# Editing a nanobody against a phosphoribulokinase/uridine kinase domain

The target is a phosphoribulokinase/uridine kinase domain-containing protein from the Bacteroidota/Chlorobiota group.

Target sequence: MIIGIGGVSTAGKSSLAFQLRKHFSPKAKVKILCQDDFILPESEIPRIKKHIDWECPDSIDHDMYFQALQRERKVNEIIISEGLFAFNDERVGSLYDKRIFLMIERETFWKRKLADLRWGKEPEWYIEHIWNNYLKFGKIASERENVLRLHSDSKVDLEKVLEYLL

Starting nanobody: QVQLQESGGGLVQAGGSLRLSCAASGNIFDGYSMGWYRQAPGKEREFVAGIFSSDVIRYADSVKGRFTISRDNAKNTVYLQMNSLKPEDTAVYYCAVLPRGGYFSRKPFLYWGQGTQVTVSS

Predicted starting complex, target first:
Amino acid sequence: MIIGIGGVSTAGKSSLAFQLRKHFSPKAKVKILCQDDFILPESEIPRIKKHIDWECPDSIDHDMYFQALQRERKVNEIIISEGLFAFNDERVGSLYDKRIFLMIERETFWKRKLADLRWGKEPEWYIEHIWNNYLKFGKIASERENVLRLHSDSKVDLEKVLEYLL
Amino acid sequence: QVQLQESGGGLVQAGGSLRLSCAASGNIFDGYSMGWYRQAPGKEREFVAGIFSSDVIRYADSVKGRFTISRDNAKNTVYLQMNSLKPEDTAVYYCAVLPRGGYFSRKPFLYWGQGTQVTVSS
């Protein structure tokens, strides 16, 4: 089973992925693929205002990501794919058996992003750019079936997620 | 936080080999990436090799084909096998942990070890 988890930065994708692995292990072999590990070399990533555009679809090596999903499917029972652009590439998206989309309000995104100093203090224009790229490229179509859509401004209900995954 | 302990440095002749180890202690989650940086005297610290949480491996061009990074997740330990060593490889080698969702070139907040000296004589 391959589970896709999408949502903007700070929506709680990685936290949910770890909770799901904790729940299914040790009973099943579980692998988490973090899409951010598949970012292209810096010289190949687009730029915006002389800043590297880390959070755009063209920053991701989608071919490597697709191939990794296919390899891990052969040796794992559950694969959790999580990323800002987890649903952007159609070929990658076709591999998902289940789809989870985490939604947060813009105000929650800004609050969490301003508190997130892992990358230093990012310029406010770049934080807004991340939100705009999310709106343009990171969302899943509202009419798409077989998607669990959750608000993650507060704690995600893991039991609801587990019921969907049955 | 994370604590890192490097070992395996030393003096070696050109063409020789060394294996560096970095044991991570504290609560290292499966989502962390680990790697190696080095700093020669009078130079800036530079990336050498990294292994991401998804097992993606990256090398600096200067070490490709000579160095191999590997990881033992059960021991929270990363290894750097250094073959065909050159005098230019002389540096203090630092183990680093990349926070979740990071990339080594993205100016991350890294946890650093104290470093281990590697000296390659001609």
């Amino acid at each position: 089973m391959i589970i896709g988890i999408g949502g903007v930065s700070t929506a709680g994708k990685s936290s949910l992925a770890f909770q799901l692995r904790k729940h299914f292990s040790p009973k099943a072999k579980v692998k988490i693929l973090c899409q951010d590990d598949f970012i292209l070399p810096e010289s190949e990533i687009p730029r915006i205002k002389k800043h590297i555009d880390w959070e755009c679809p063209d920053s991701i090596d989608h071919d490597m990501y697709f191939q990794a999903l296919q390899r891990e499917r052969k040796v794992n029972e559950i694969i959790i794919s999580e990323g800002l652009f987890a649903f952007n590439d159609e070929r990658v998206g076709s591999l998902y058996d289940k789809r989870i989309f985490l939604m947060i309000e813009r105000e929650t995104f800004w609050k969490r992003k301003l508190a997130d100093l892992r990358w230093g203090k990012e310029p406010e224009w770049y934080i807004e750019h991340i939100w705009n790229n999310y709106l343009k490229f990171g969302k899943i179509a509202s009419e798409r079936e077989n998607v669990l859509r959750l608000h993650s401004d507060s704690k995600v209900d893991l039991e609801k997620v587990l019921e969907y995954l049955l | 936080q994370v604590q890192l302990q490097e070992s395996g440095g030393g003096l070696v002749q050109a063409g020789g080999s060394l294996r560096l180890s970095c044991a991570a202690s504290g609560n290292i989650f499966d989502g962390y990436s680990m790697g190696w940086y080095r700093q020669a005297p009078g130079k800036e610290r530079e990336f050498v090799a990294g292994i991401f949480s998804s097992d993606v491996i990256r090398y600096a061009d200067s070490v490709k084909g000579r160095f191999t990074i590997s990881r033992d997740n059960a021991k929270n330990t990363v290894y750097l096998q250094m073959n065909s060593l050159k005098p230019e490889d002389t540096a203090v080698y630092y183990c680093a942990v990349l926070p979740r969702g990071g990339y080594f070139s993205r100016k991350p907040f890294l946890y650093w070890g104290q470093g281990t000296q590697v000296t390659v004589s001609s």

The site on the target includes a helix bearing Phe18 and Arg21, the stretch from Lys31 to Ile39, and loops carrying Trp54, Arg118 and Trp119. Residues are numbered sequentially along each chain, without an antibody numbering scheme.

All structures and outcomes here are computed predictions, not experimental measurements. Each design edits the best nanobody so far, called the template, and is compared with it.

## 1. What does S54W do in CDR2?

S54W is predicted to bind far worse. The binder's Ser54 hydrogen-bonds to target Asp37 and the Cys34 backbone, and rests against Phe38. Tryptophan yields no reliable pose, probably because its large ring cannot fit where the hydroxyl sits.

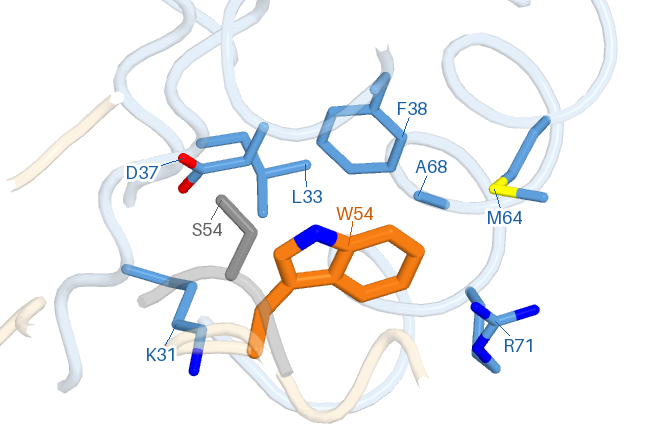
S54W near target Lys31, Asp37 and Phe38, with the old side chain gray, the new one orange and target residues blue. In every panel, a dashed line is a polar contact in that particular model; the text goes by what most predictions agree on, which may be fewer bonds.

## 2. How does S54N compare?

S54N is expected to be a much weaker binder, again without a dependable pose. Asparagine can form hydrogen bonds, so polarity alone seems insufficient: reaching target Cys34 and Asp37 may require serine's short geometry.

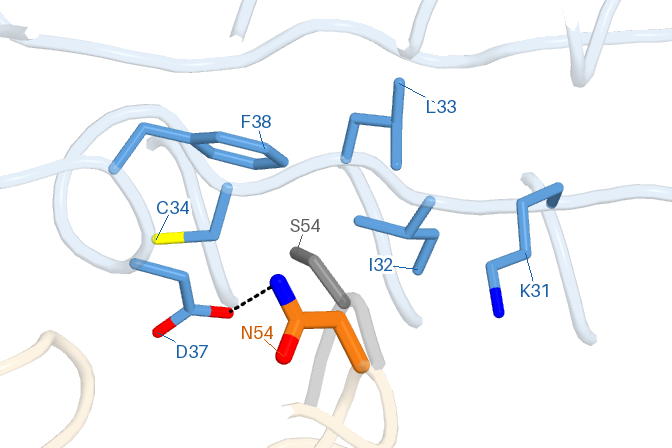
S54N beside target Cys34, Asp37 and Phe38.

## 3. What about G102F with F109Y in CDR3?

The pair leaves predicted binding about the same. Like the glycine it replaces, the binder's Phe102 only grazes target Trp119. Tyr109 keeps the backbone hydrogen bond to target Arg118 but loses the packing against Leu117 and Arg118. New CDR2 contacts with target Asp37 may compensate.

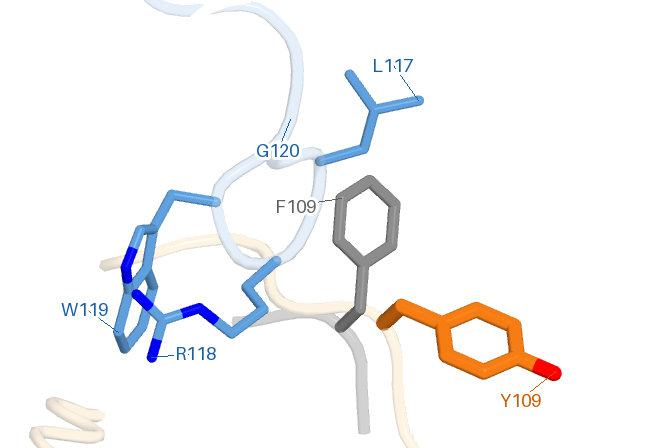
F109Y with target Leu117, Arg118 and Trp119.

## 4. How does S53K fare in CDR2?

S53K is predicted to impair binding. Lysine reaches target Cys34 and keeps the backbone bond to Asp37, but gives up serine's side-chain hydrogen bond to that carboxylate. This loss may contribute, as may a mixed reshuffling of CDR3 contacts.

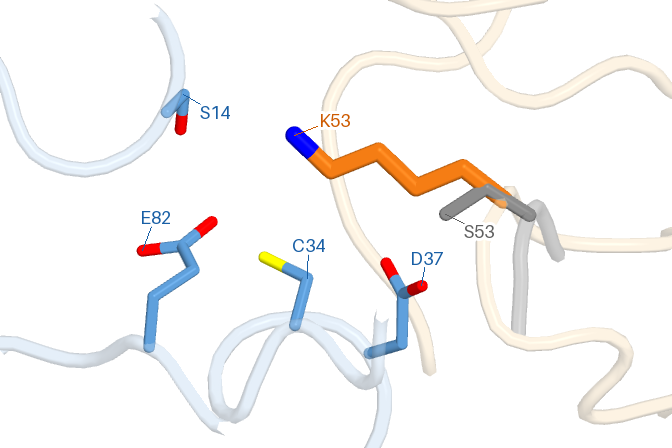
S53K among target Ser14, Cys34, Asp37 and Glu82.

## 5. What happens with S33Y in CDR1?

S33Y is expected to reduce affinity sharply, and no trustworthy pose emerges. The binder's Ser33 only brushes target Asp37, so lost contacts explain little. Tyrosine may crowd the neighboring loops.

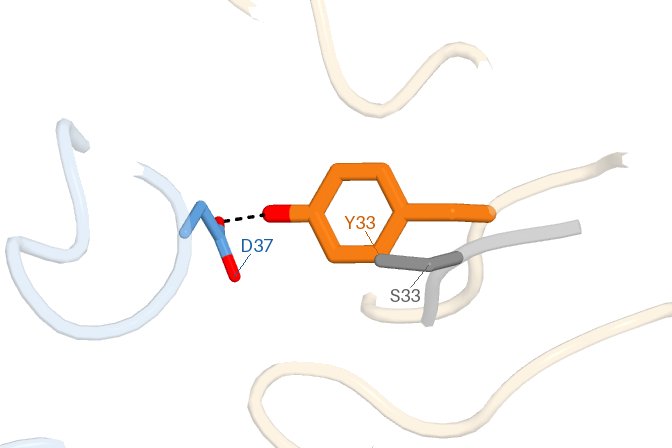
S33Y next to target Asp37.

## 6. What does R58L change?

R58L is predicted to bind much worse, leaving the pose uncertain. Arg58, at the edge of CDR2, donates a hydrogen bond to the backbone of target Ile39. Leucine has neither the reach nor a side-chain donor, a likely reason for the drop.

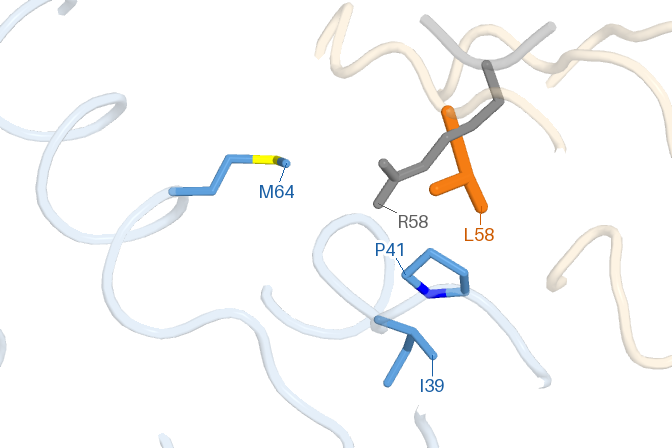
R58L near target Ile39, Pro41 and Met64.

## 7. How do S53G and V56I work together?

This CDR2 pair is expected to make a weaker binder. Ile56 lies against target Phe38 as valine does, while Gly53 loses both hydrogen bonds to target Asp37. The missing bonds are a plausible cause, but the two effects cannot be separated.

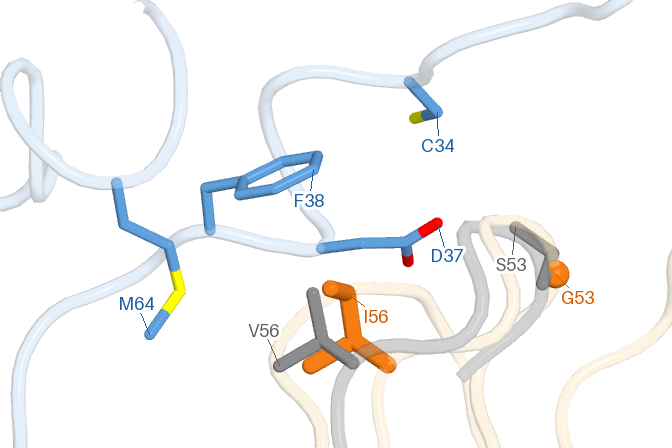
V56I and S53G with target Cys34, Asp37, Phe38 and Met64.

## 8. What comes of S54Y with P108A?

Predicted binding is far worse, with no reliable pose. The edits remove the hydroxyl that bonds to target Cys34 and Asp37, and the CDR3 proline resting on target Trp119. The result matches the other Ser54 replacements, though P108A may contribute.

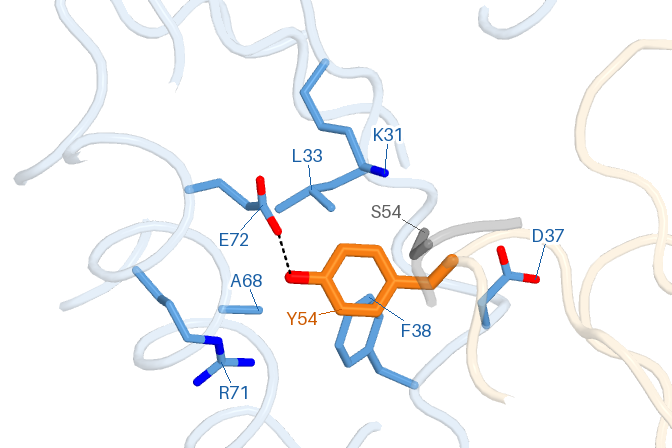
S54Y near target Lys31, Leu33, Asp37 and Phe38.

## 9. What does P99W do in CDR3?

P99W is expected to leave affinity essentially unchanged, so the template stays. Proline and tryptophan both lean on target Arg118. The larger ring finds no further partner, suggesting that bulk is tolerated here without being useful.

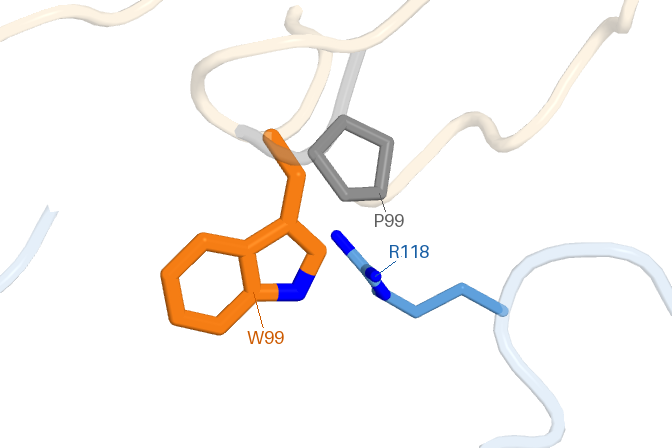
P99W against target Arg118.

## 10. What is the effect of V56E?

V56E is predicted to impair binding severely, and the pose becomes uncertain. The binder's Val56 offers a nonpolar surface to target Phe38. Glutamate would put a negative charge beside that ring and near target Asp37, probably a poor match for both.

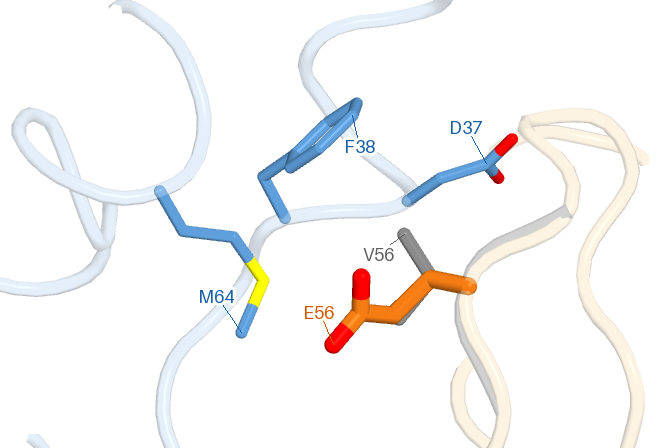
V56E laid onto the earlier design's pose, with target Asp37, Phe38 and Met64.

## 11. How do R100Q and Y103R fare?

These CDR3 edits are predicted to bind about as well as the template. Gln100 trades contacts with target Phe18 and Arg118 for a hydrogen bond to Ser14 and packing on Cys34. Arg103 keeps target Trp54, adds Trp119 and forms salt bridges with Glu55 and Glu122, while the binder's Arg106 loses its bridge to Glu55. Gains and losses appear to cancel.

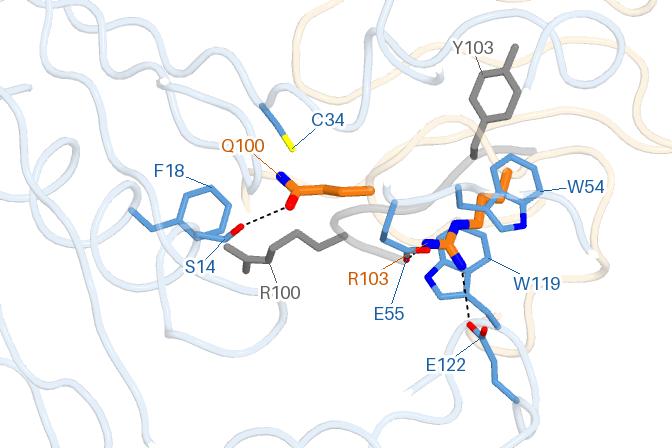
R100Q and Y103R with target Ser14, Phe18, Trp54, Glu55, Trp119 and Glu122.

## 12. What does F52S do in CDR2?

F52S is expected to enhance affinity and becomes the template. Phenylalanine only presses against target Asp37, whereas serine also hydrogen-bonds to it. In CDR3, Gly101 gains a backbone bond to Asp37, and Arg100 a bond to target Ser14. Removing the ring may let both loops settle around the carboxylate.

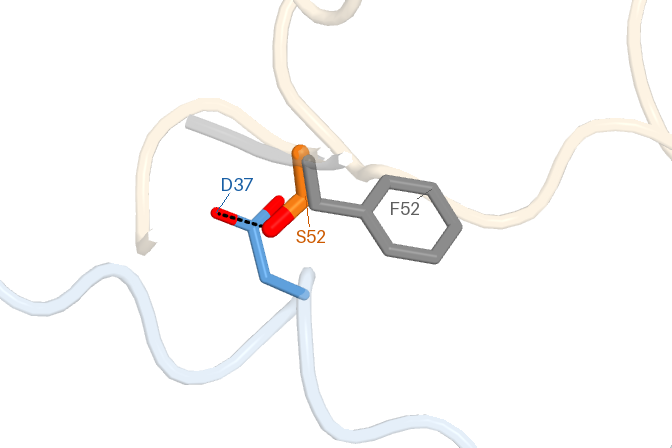
F52S beside target Asp37.

## 13. How does S53R fare?

S53R is predicted to bind worse, despite new salt bridges to target Asp37 and Glu82. Arginine replaces serine's hydrogen bond and lies against target Cys34, while the binder's Arg100 loses contact with Cys34 and Ser14. As with lysine, a long side chain here may disturb CDR3.

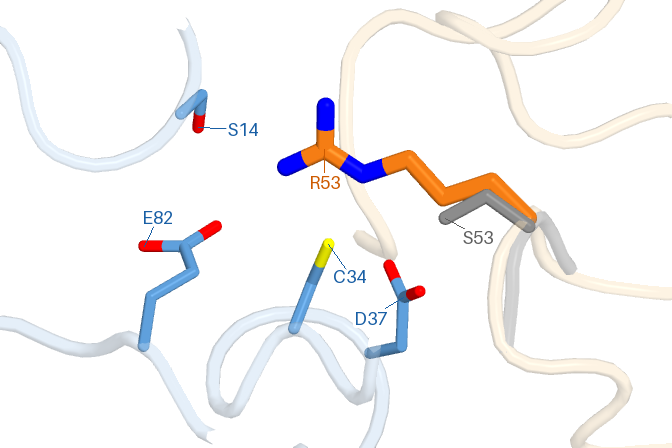
S53R among target Ser14, Cys34, Asp37 and Glu82.

## 14. What about G101H with K107I?

This CDR3 pair is expected to reduce affinity. His101 touches target Cys34 and Asp36 but loses glycine's backbone bond to Asp37. Ile107 makes no lasting contact, where lysine skims target Arg118 and Trp119. The lost bond may matter, though neither edit is tested alone.

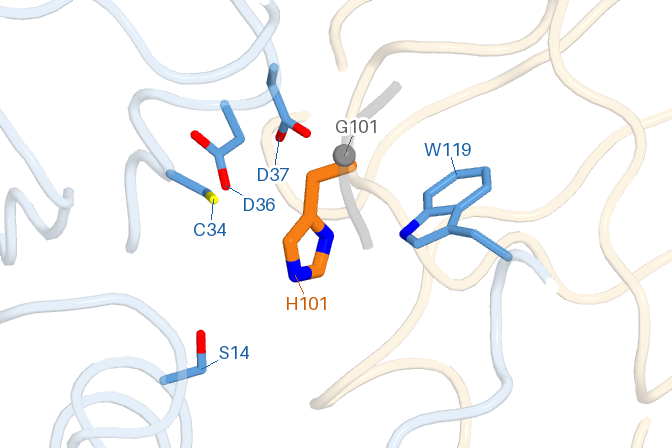
G101H near target Cys34, Asp36 and Asp37.

## 15. What happens with S52R?

S52R is expected to be a weaker binder. Arginine swaps serine's hydrogen bond for a salt bridge to target Asp37, but the binder's Gly101 loses its bond to that residue. That bond is also absent with Phe52, suggesting that size matters more than charge here.

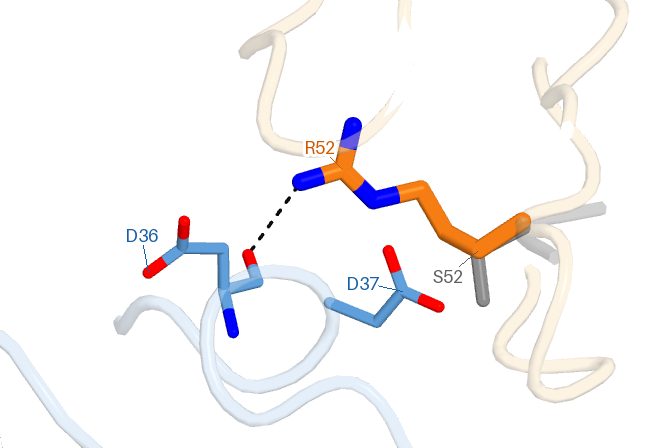
S52R with target Asp36 and Asp37.

## 16. What does R106E do in CDR3?

R106E is predicted to impair binding. Arginine lies against target Trp54 and Trp119 and pairs with Glu55 and Glu122. Glutamate loses all of this and sits near the like-charged target Glu42. The binder's Lys107 picks up Glu122, apparently without making up the difference.

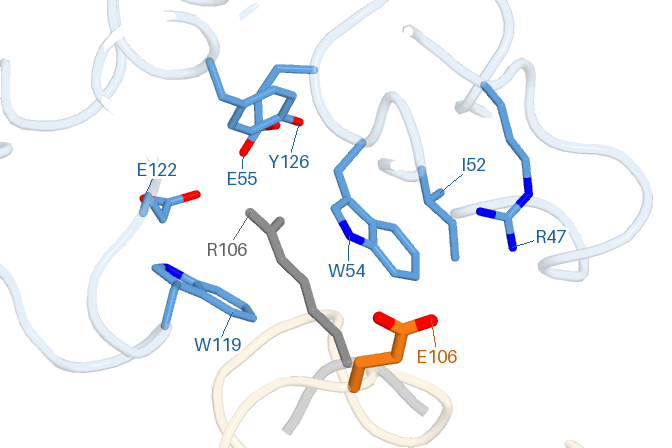
R106E near target Trp54, Glu55, Trp119 and Glu122.

## 17. How does G31D fare in CDR1?

G31D is predicted to improve binding and is carried forward. Glycine hardly reaches target Phe18, while aspartate packs against it and takes over the salt bridge to target Arg21 from the binder's Asp30. Making both contacts may help, even though the binder's Ser52 loses its hydrogen bond to target Asp37.

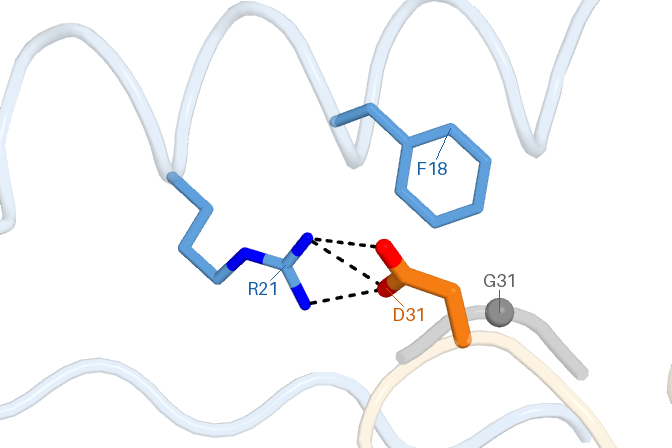
G31D with target Phe18 and Arg21.

## 18. What comes of S52A with P108N?

The pair is expected to make a stronger binder and is kept. Ala52 rests against target Asp37 just as serine does in the template. In CDR3, Pro108 has by now no persistent contact, whereas Asn108 hydrogen-bonds to the backbone of target Arg118 and packs against Arg118 and Trp119. These contacts could explain the gain, but neither edit is isolated.

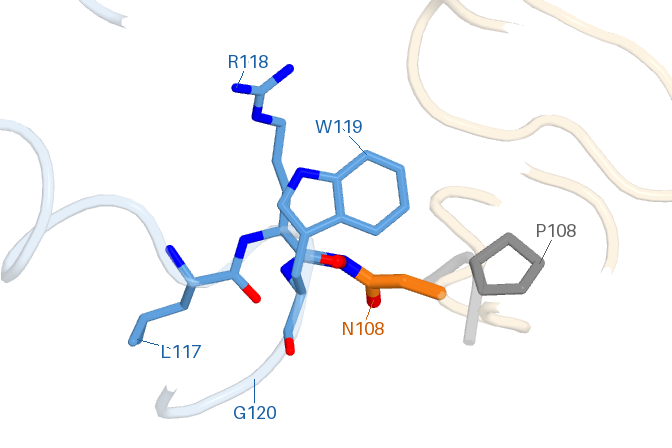
P108N with target Leu117, Arg118, Trp119 and Gly120.

## What does this target want from a binder?

The best design carries G31D, F52A and P108N, and is predicted to bind far better than the starting nanobody, with a confidently modelled interface.

Final nanobody: QVQLQESGGGLVQAGGSLRLSCAASGNIFDDYSMGWYRQAPGKEREFVAGIASSDVIRYADSVKGRFTISRDNAKNTVYLQMNSLKPEDTAVYYCAVLPRGGYFSRKNFLYWGQGTQVTVSS

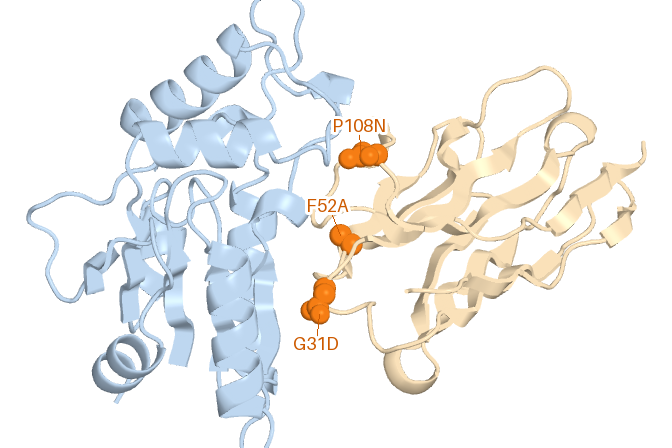
The whole final complex, target pale blue and binder pale orange, with side chains that differ from the start as orange spheres.

The predictions favor small residues around target Asp37. On the binder, that means serine or alanine at 52, serines at 53 and 54 for hydrogen bonding, and probably glycine at 101. Beside them, a nonpolar residue at 56 covers target Phe38, and Arg58 reaches the Ile39 backbone.

Farther out, the predictions favor an aspartate at binder position 31 facing target Phe18 and Arg21, and an arginine at 106 against target Trp54, Trp119 and Glu122. Asparagine at 108 appears to suit the target's Arg118 backbone.

They disfavor bulk at binder positions 33 and 52 to 54, leucine at 58, and negative charge at 56 or 106. Near Asp37, a compact fit is predicted to serve better than a new salt bridge.